Nanobody design against a putative lactose-specific phosphotransferase enzyme IIA component

The starting design is a 113-residue nanobody (VHH) that sits across a mostly helical face of its target, a putative lactose-specific phosphotransferase enzyme IIA component from Amygdalobacter. Every structure here is predicted, and every binding outcome is inferred from those structures, with nothing measured.

Target sequence: MDDLELIFCQIIAQAGTAKSNYIEAMRCAREADFAKAESLINEANPAFMKAHEAHRELLVKEADGEKIPFSLLLMHAEDQLNSAEIFKTISEETLATMCTLLAKK

Starting nanobody: DVQLVESGGGLVQPGGSLRLSCAASESSVERLLLAWYRQGPGEQRELVAVILPSGTLVYADSVKGRFTISRDNAKNMVYLLMSNLRPEDTAVYYCNRLNATPWGQGTQVTVSS

A model of the two together, with the target as the first chain:
Amino acid sequence: MDDLELIFCQIIAQAGTAKSNYIEAMRCAREADFAKAESLINEANPAFMKAHEAHRELLVKEADGEKIPFSLLLMHAEDQLNSAEIFKTISEETLATMCTLLAKK
Amino acid sequence: DVQLVESGGGLVQPGGSLRLSCAASESSVERLLLAWYRQGPGEQRELVAVILPSGTLVYADSVKGRFTISRDNAKNMVYLLMSNLRPEDTAVYYCNRLNATPWGQGTQVTVSS
């Protein structure tokens, strides 16, 4: 596996971990287990940041003049990172909505 | 386990301001779903404000526009800045993780002329 493919796989793995934890945090919050939801967010955020850092390496390489070949694995890595970002936002909005409802009598 | 200690309560005139503090230990405040609650005389405890790890803020309708929750990660503190205080804001104020037990002693806020 070459260095670029390792980066792609790292993005996919870290984004997948982040996405799974964001989804599970929302499920725990639905069950009123906010301590578990909190813990899952704290696991998801570093994984999301690692996926973004790995993706930034690709951007830096391209900015430095390296040609990053297109491949299905690269496209999958981009799709998984975007998916993880969407679920990060959805989990934040879901928790905020639940807190808003909890703050109503 | 996470330890949260409230302080900063007192007697204040209507229209006045007061800042409550919540000191955390055993965990960083940016990792917690932290909330301010209050319980007035003869009332049930009610949620006042929440700060999410993302930094998103949520307020009860009764305090929106008058109260501000904030976080100082360097000091590991969460604050509730209360402005334009009214007699109905009189309560014991508690800082806790969202929907958690047990409760601390709280800090008394009294708004009276």
């Amino acid at each position: 596996m070459d260095d670029l493919e390792l980066i792609f796989c790292q993005i996919i793995a870290q984004a997948g971990t982040a996405k799974s934890n964001y989804i599970e945090a929302m499920r725990c919050a639905r069950e009123a287990d906010f301590a578990k939801a909190e813990s899952l967010i704290n696991e998801a955020n570093p994984a999301f940041m690692k996926a973004h850092e790995a993706h930034r390496e690709l951007l830096v390489k391209e900015a430095d003049g390296e040609k990053i070949p297109f491949s299905l694995l690269l496209m999958h890595a981009e799709d998984q990172l975007n998916s993880a970002e969407i679920f990060k936002t959805i989990s934040e909005e879901t928790l905020a909505t639940m807190c808003t409802l909890l703050a109503k009598k | 386990d996470v330890q949260l200690v409230e302080s900063g309560g007192g007697l204040v005139q209507p229209g006045g301001s007061l800042r409550l503090s919540c000191a955390a230990s055993e965990s960083s405040v940016e990792r917690l779903l932290l909330a301010w609650y209050r319980q007035g005389p003869g009332e049930q405890r009610e949620l006042v404000a929440v700060i999410l790890p993302s930094g998103t803020l949520v307020y009860a309708d009764s305090v929106k526009g008058r109260f501000t929750i904030s976080r100082d990660n360097a000091k590991n503190m969460v604050y509730l800045l209360m402005s334009n205080l009214r007699p109905e804001d009189t309560a014991v104020y508690y800082c806790n993780r969202l929907n958690a037990t047990p409760w601390g002693q709280g800090t008394q806020v009294t708004v009276s002329s």

Numbering is sequential along each chain and follows no antibody scheme. In the binder's CDR1, Arg31 makes a backbone hydrogen bond with target Asn42, Leu32 rests on Glu38, and Leu33 touches both Glu38 and Phe34. From CDR3, Arg97 forms a salt bridge with target Glu38, while Leu98 and Asn99 lie against Phe34. In CDR2, Val50, Leu52, Ser54 and Val58 follow the target helix from Glu92 to Thr100. The framework covers the end of that helix: Leu47 meets target Leu102 and Ala103, and Glu46 and Asp61 pair with target Lys105 and Lys104, respectively. This design is the first lead, and each mutant is made from the current lead and compared with it.

1. N99S, in CDR3, gives a large predicted loss. Asn99 lies against target Phe34, whereas the mutant docks differently, with Ser99 only grazing target Ile12, Gly16, His76 and Gln80. Serine may be too short to cover the aromatic ring and help hold the loop at the original site. The starting design remains the lead.

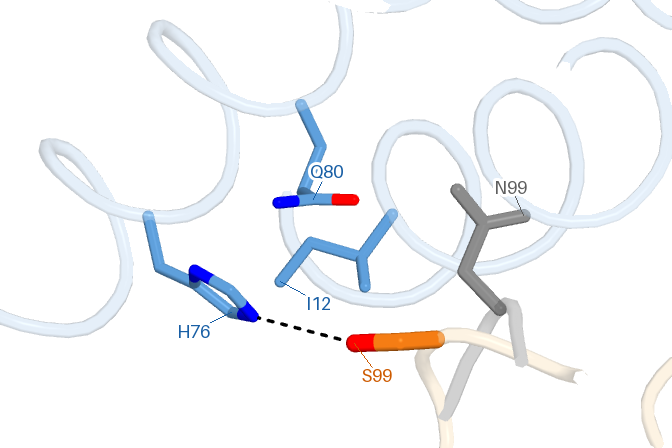
N99S near target Ile12, His76 and Gln80, with the old binder laid onto the new pose, the old side chain in gray, the new one in orange and target residues in blue. These views use one predicted model apiece and draw its polar contacts as dashes; the text counts only contacts that most of the models share.

2. With L32I/L33V, in CDR1, predicted affinity falls sharply. Both leucines touch target Glu38 in the lead, and Leu33 also reaches Phe34, but the mutant cannot be placed reliably on the target. Two adjacent β-branched residues may strain the loop, or valine may lack the reach needed at position 33. Their effects cannot be separated, and neither substitution is kept.

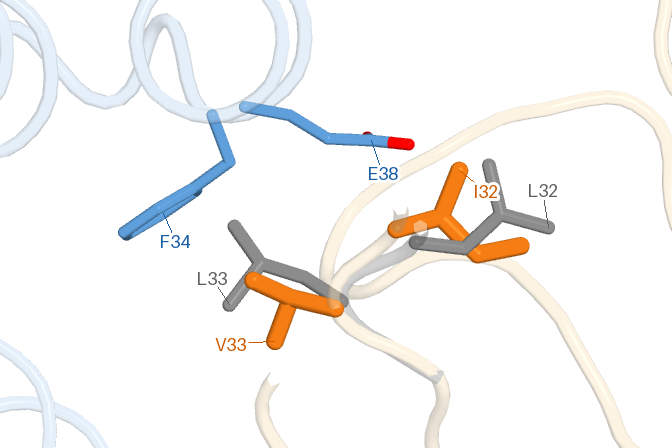
L32I/L33V laid onto the earlier design's pose, with target Phe34 and Glu38.

3. L33I/S54A, spanning CDR1 and CDR2, has higher predicted affinity. Ile33 keeps the contacts with target Phe34 and Glu38 and adds a backbone hydrogen bond with Glu38. Ala54 rests on target Glu92 as serine did, which suggests that the hydroxyl is dispensable. Elsewhere, binder Glu46 loses its packing and salt bridge with target Lys105. Isoleucine preserves leucine's nonpolar volume and may seat the backbone better, though either substitution could account for the gain. Both are carried into the new lead.

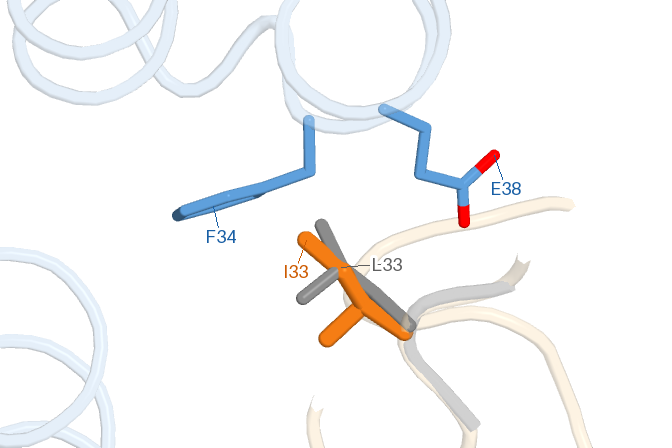
L33I beside target Phe34 and Glu38.

4. V58S, in CDR2, makes predicted affinity much lower. Val58 covers target Ala96, Cys99 and Thr100, and with serine there no dependable complex emerges. These small target side chains form a largely nonpolar patch, which probably suits valine's methyl groups better than a hydroxyl that must shed water to be buried. Val58 stays.

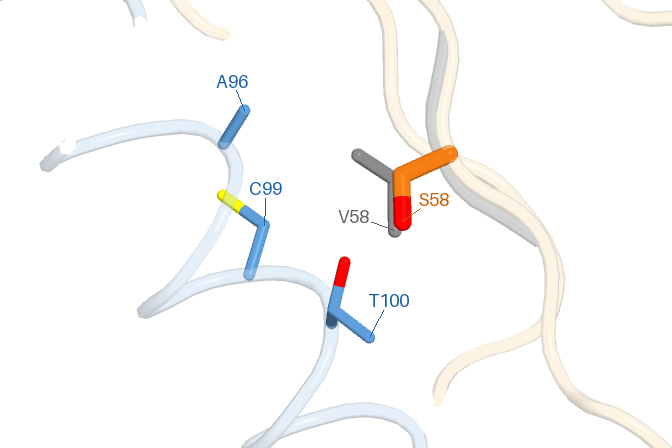
V58S laid onto the earlier design's pose, with target Ala96, Cys99 and Thr100.

5. The CDR2 pair L52T/Y59K brings a large predicted loss. In the current lead, Leu52 sits against target Leu95 and Ala96, while Tyr59 only brushes Ala103. The mutant has no trustworthy placement. It trims a hydrophobic contact and swaps an aromatic ring for a flexible, charged chain, and either change or their combination could be responsible. The lead is unchanged.

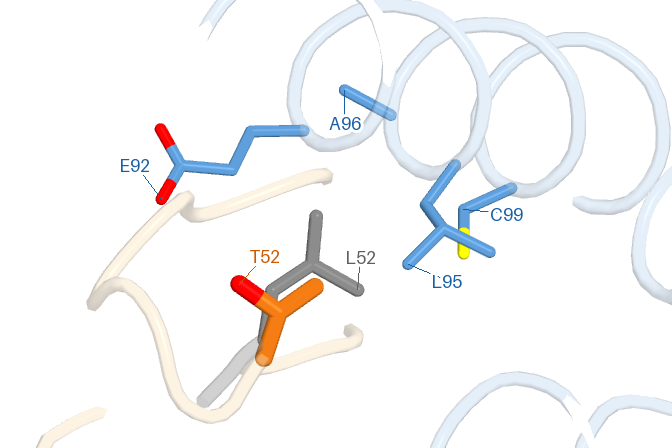
L52T with target Glu92, Leu95, Ala96 and Cys99.

6. For L52Y alone, predicted affinity is far lower. Leucine fits against target Leu95 and Ala96, but the tyrosine mutant finds no convincing docking arrangement. A long, rigid ring is probably too bulky for the space between CDR2 and this helix. The substitution is dropped.

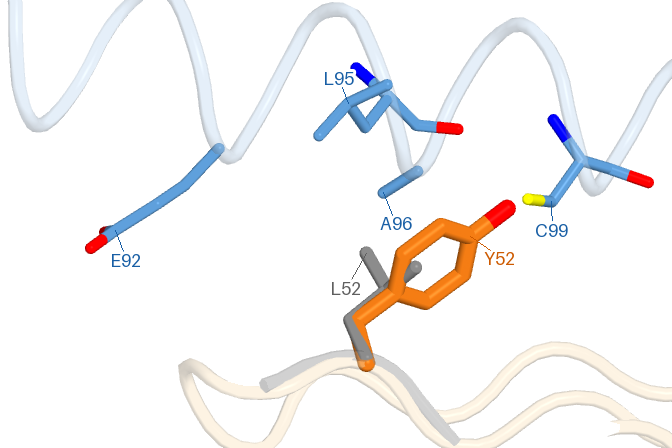
L52Y laid onto the earlier design's pose, with target Glu92, Leu95, Ala96 and Cys99.

7. With L52F/A54H, predicted affinity falls steeply. The lead's Leu52 contacts target Leu95 and Ala96, and its Ala54 contacts Glu92, while the mutant's position is too uncertain to assign contacts. Both substitutions put rings where the loop runs close to the helix, so crowding is plausible at either site. Neither is kept.

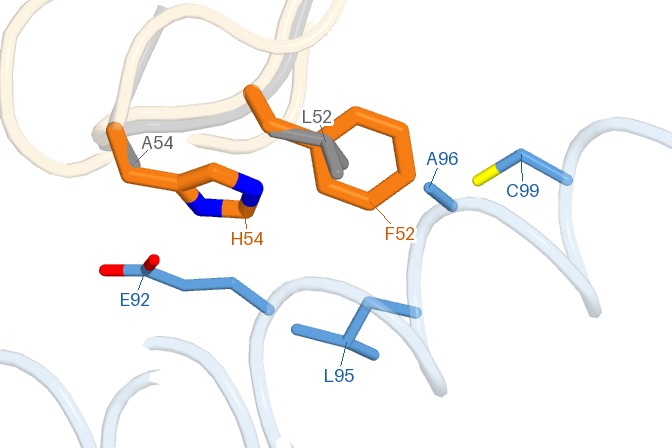
L52F/A54H laid onto the earlier design's pose, with target Glu92, Leu95, Ala96 and Cys99.

8. I33Y, in CDR1, produces a large predicted loss. Ile33 nestles against target Phe34 and Glu38 and shares a backbone hydrogen bond with the latter. With tyrosine, the prediction no longer settles on a binding mode. The larger side chain may prevent the close approach that these contacts require. Ile33 stays.

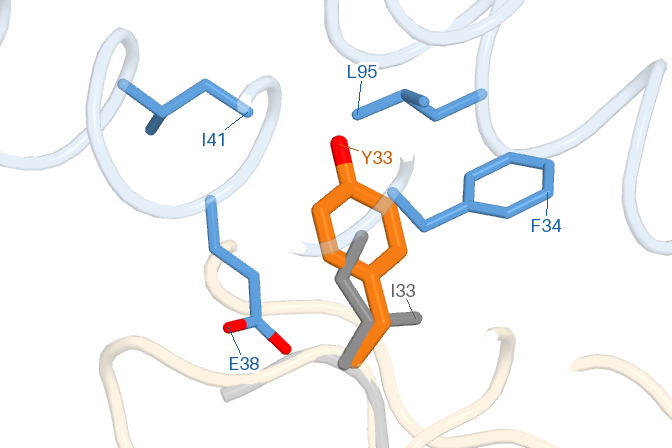
I33Y laid onto the earlier design's pose, with target Phe34, Glu38, Ile41 and Leu95.

9. With N99R, in CDR3, predicted affinity rises. Arg99 lies on target Phe34 as asparagine did, and its long chain and flat, charged end may cover the ring better, perhaps through a cation–π interaction. That reading also fits the loss with the shorter serine. Other contacts appear farther away: binder Ile33 reaches target Leu95, and Ala54 and Gly55 gain backbone hydrogen bonds to target Glu92. Some of the gain may therefore come from the whole nanobody seating more closely. This mutant becomes the current lead.

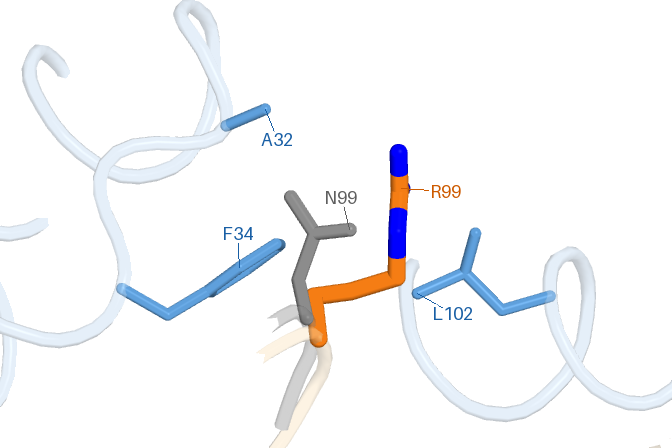
N99R with target Ala32, Phe34 and Leu102.

10. P53G, in CDR2, has lower predicted affinity. Pro53 only skims target Glu92, and Gly53 makes no consistent contact. Other binder residues lose more: Ile33 leaves target Leu95, Leu52 leaves Glu92, and Ala54 gives up its backbone hydrogen bond to Glu92. Glycine's flexibility probably loosens the loop while offering no side chain in return. It is not carried forward.

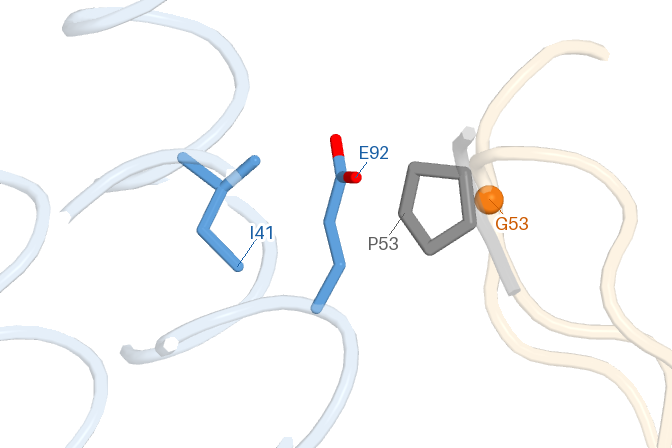
P53G with target Ile41 and Glu92.

11. P53I, at the same position, gives a predicted gain. Where proline hardly reached target Glu92, Ile53 presses against Glu38 and Ile41, so CDR2 now engages both helical stretches of the site. A branched hydrocarbon suits Ile41 and the methylene groups of Glu38, and this packing apparently outweighs the lost contact between binder Ile33 and target Leu95. Ile53 joins the current lead.

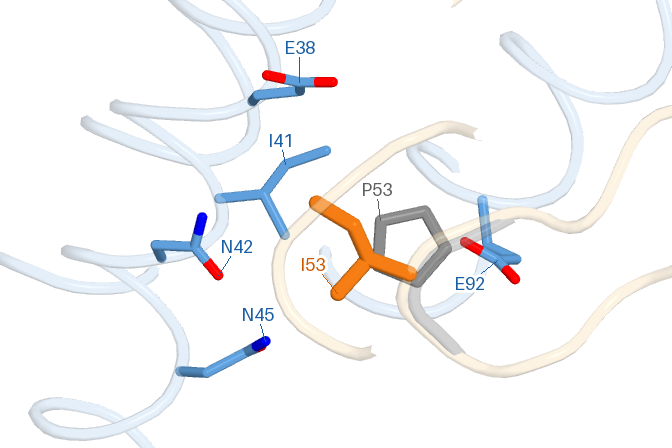
P53I with target Glu38, Ile41, Asn42, Asn45 and Glu92.

12. L52F, this time alone, leaves predicted affinity much lower. In the current lead, Leu52 fits among target Glu92, Leu95 and Ala96, and the phenylalanine mutant yields no reliable complex. Together with L52Y, this suggests that the aromatic ring itself fits poorly, with or without a hydroxyl. Leu52 stays.

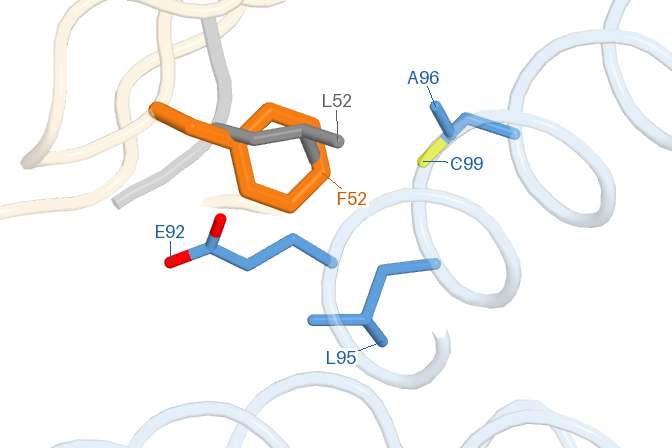
L52F with target Glu92, Leu95, Ala96 and Cys99.

13. L52V/G55P, in CDR2, results in a predicted loss. Val52 gives up leucine's contacts with target Glu92, Leu95 and Ala96 and only grazes Cys99. Pro55 has no stable contact, and it lacks the amide hydrogen that Gly55 can donate to Glu92. Binder Ala54 and Thr56 also lose their hydrogen bonds to Glu92, although Thr56 picks up a contact with target Ala96. Disruption of this network is a likely cause, but the share of each substitution is unknown. Both are dropped.

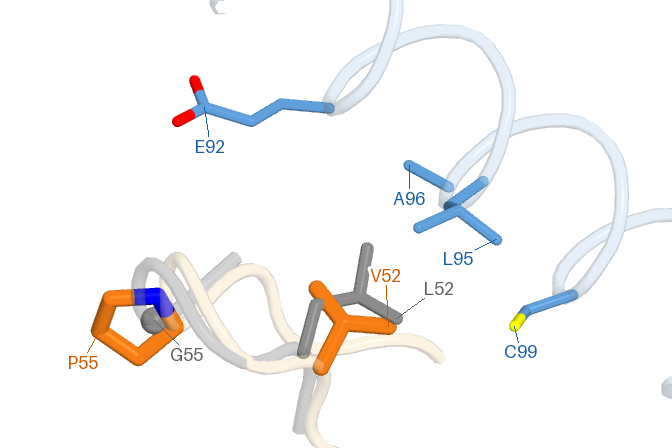
L52V/G55P with target Glu92, Leu95, Ala96 and Cys99.

14. L52T, on its own, leaves predicted affinity about the same. Thr52 keeps only the contact with target Leu95, and binder Ala54 and Thr56 lose hydrogen bonds to Glu92, while Ile33 regains its contact with Leu95. The contacts do not fully explain why this costs so little. The result hints that Y59K contributed to the loss in mutant 5, but that mutant also lacked Ile53 and Arg99, which may cushion the change here. The current lead keeps Leu52.

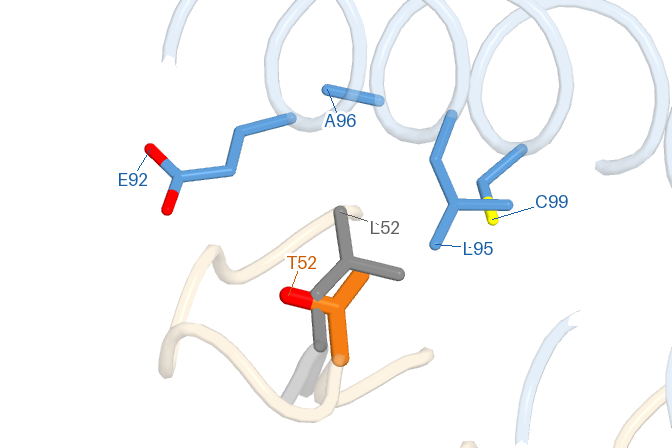
L52T with target Glu92, Leu95, Ala96 and Cys99.

15. With A54S/R99Q, in CDR2 and CDR3, predicted affinity falls a long way. In the lead, Ala54 touches and hydrogen-bonds to target Glu92, and Arg99 covers Phe34. The mutant cannot be docked with any certainty. Serine at position 54 is compatible with the starting pose, so suspicion falls on the loss of arginine's reach and charge, although the pair does not isolate it. Neither substitution is kept.

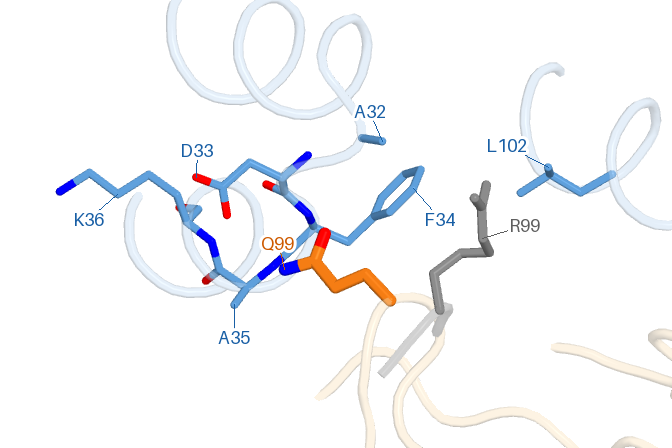
R99Q laid onto the earlier design's pose, with target Ala32, Asp33, Phe34, Ala35, Lys36 and Leu102.

16. R97W, in CDR3, causes a large predicted loss. Arg97 forms a salt bridge with target Glu38, and the tryptophan mutant has no well-defined binding mode. A bulky, neutral ring cannot replace that charge pairing and may also crowd the glutamate. Arg97 stays.

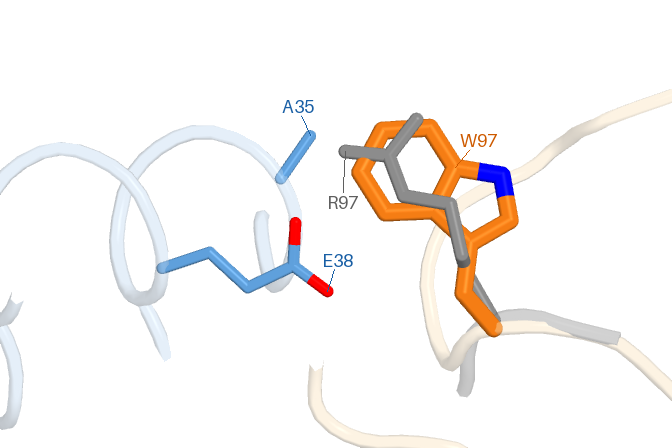
R97W laid onto the earlier design's pose, with target Ala35 and Glu38.

The best design overall is mutant 11, which carries L33I/P53I/S54A/N99R. Its predicted affinity is far higher than that of the starting design, and its interface is modelled with confidence.

Final nanobody: DVQLVESGGGLVQPGGSLRLSCAASESSVERLILAWYRQGPGEQRELVAVILIAGTLVYADSVKGRFTISRDNAKNMVYLLMSNLRPEDTAVYYCNRLRATPWGQGTQVTVSS

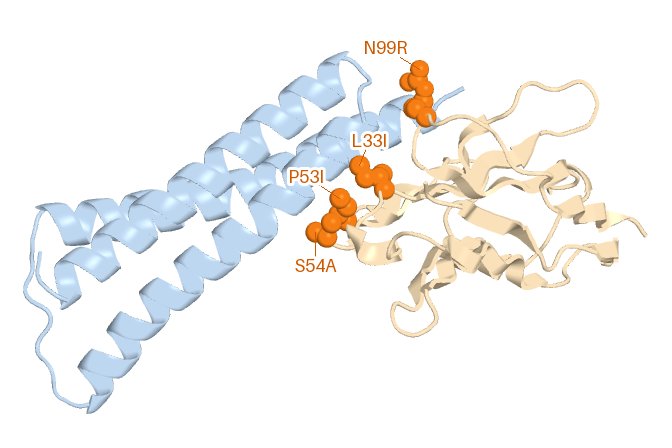
The whole final complex, with the target in pale blue, the binder in pale orange and the side chains that differ from the start as orange spheres.

Against this target, the predictions favor medium-sized aliphatic side chains at the center of the interface. Binder Ile33 rests on target Glu38, Ile53 on Glu38 and Ile41, Leu52 on Glu92, Leu95 and Ala96, and Val58 on Ala96, Cys99 and Thr100. Position 52 also accepts threonine in the final background. Binder Leu47, Val50 and Leu98 extend the nonpolar surface, and Glu46 and Asp61 pair with the target's terminal lysines, though none of these is tested by substitution.

Around that center, the predictions favor arginine at binder position 97 to pair with target Glu38, arginine at 99 to cover Phe34, and a compact Ala54–Gly55–Thr56 turn that offers hydrogen bonds to Glu92. They disfavor aromatic rings at binder positions 33, 52 and 97, serine at 58 or 99, and glycine at 53. Proline at 55 also looks unfavorable, although the evidence comes only from a double mutant.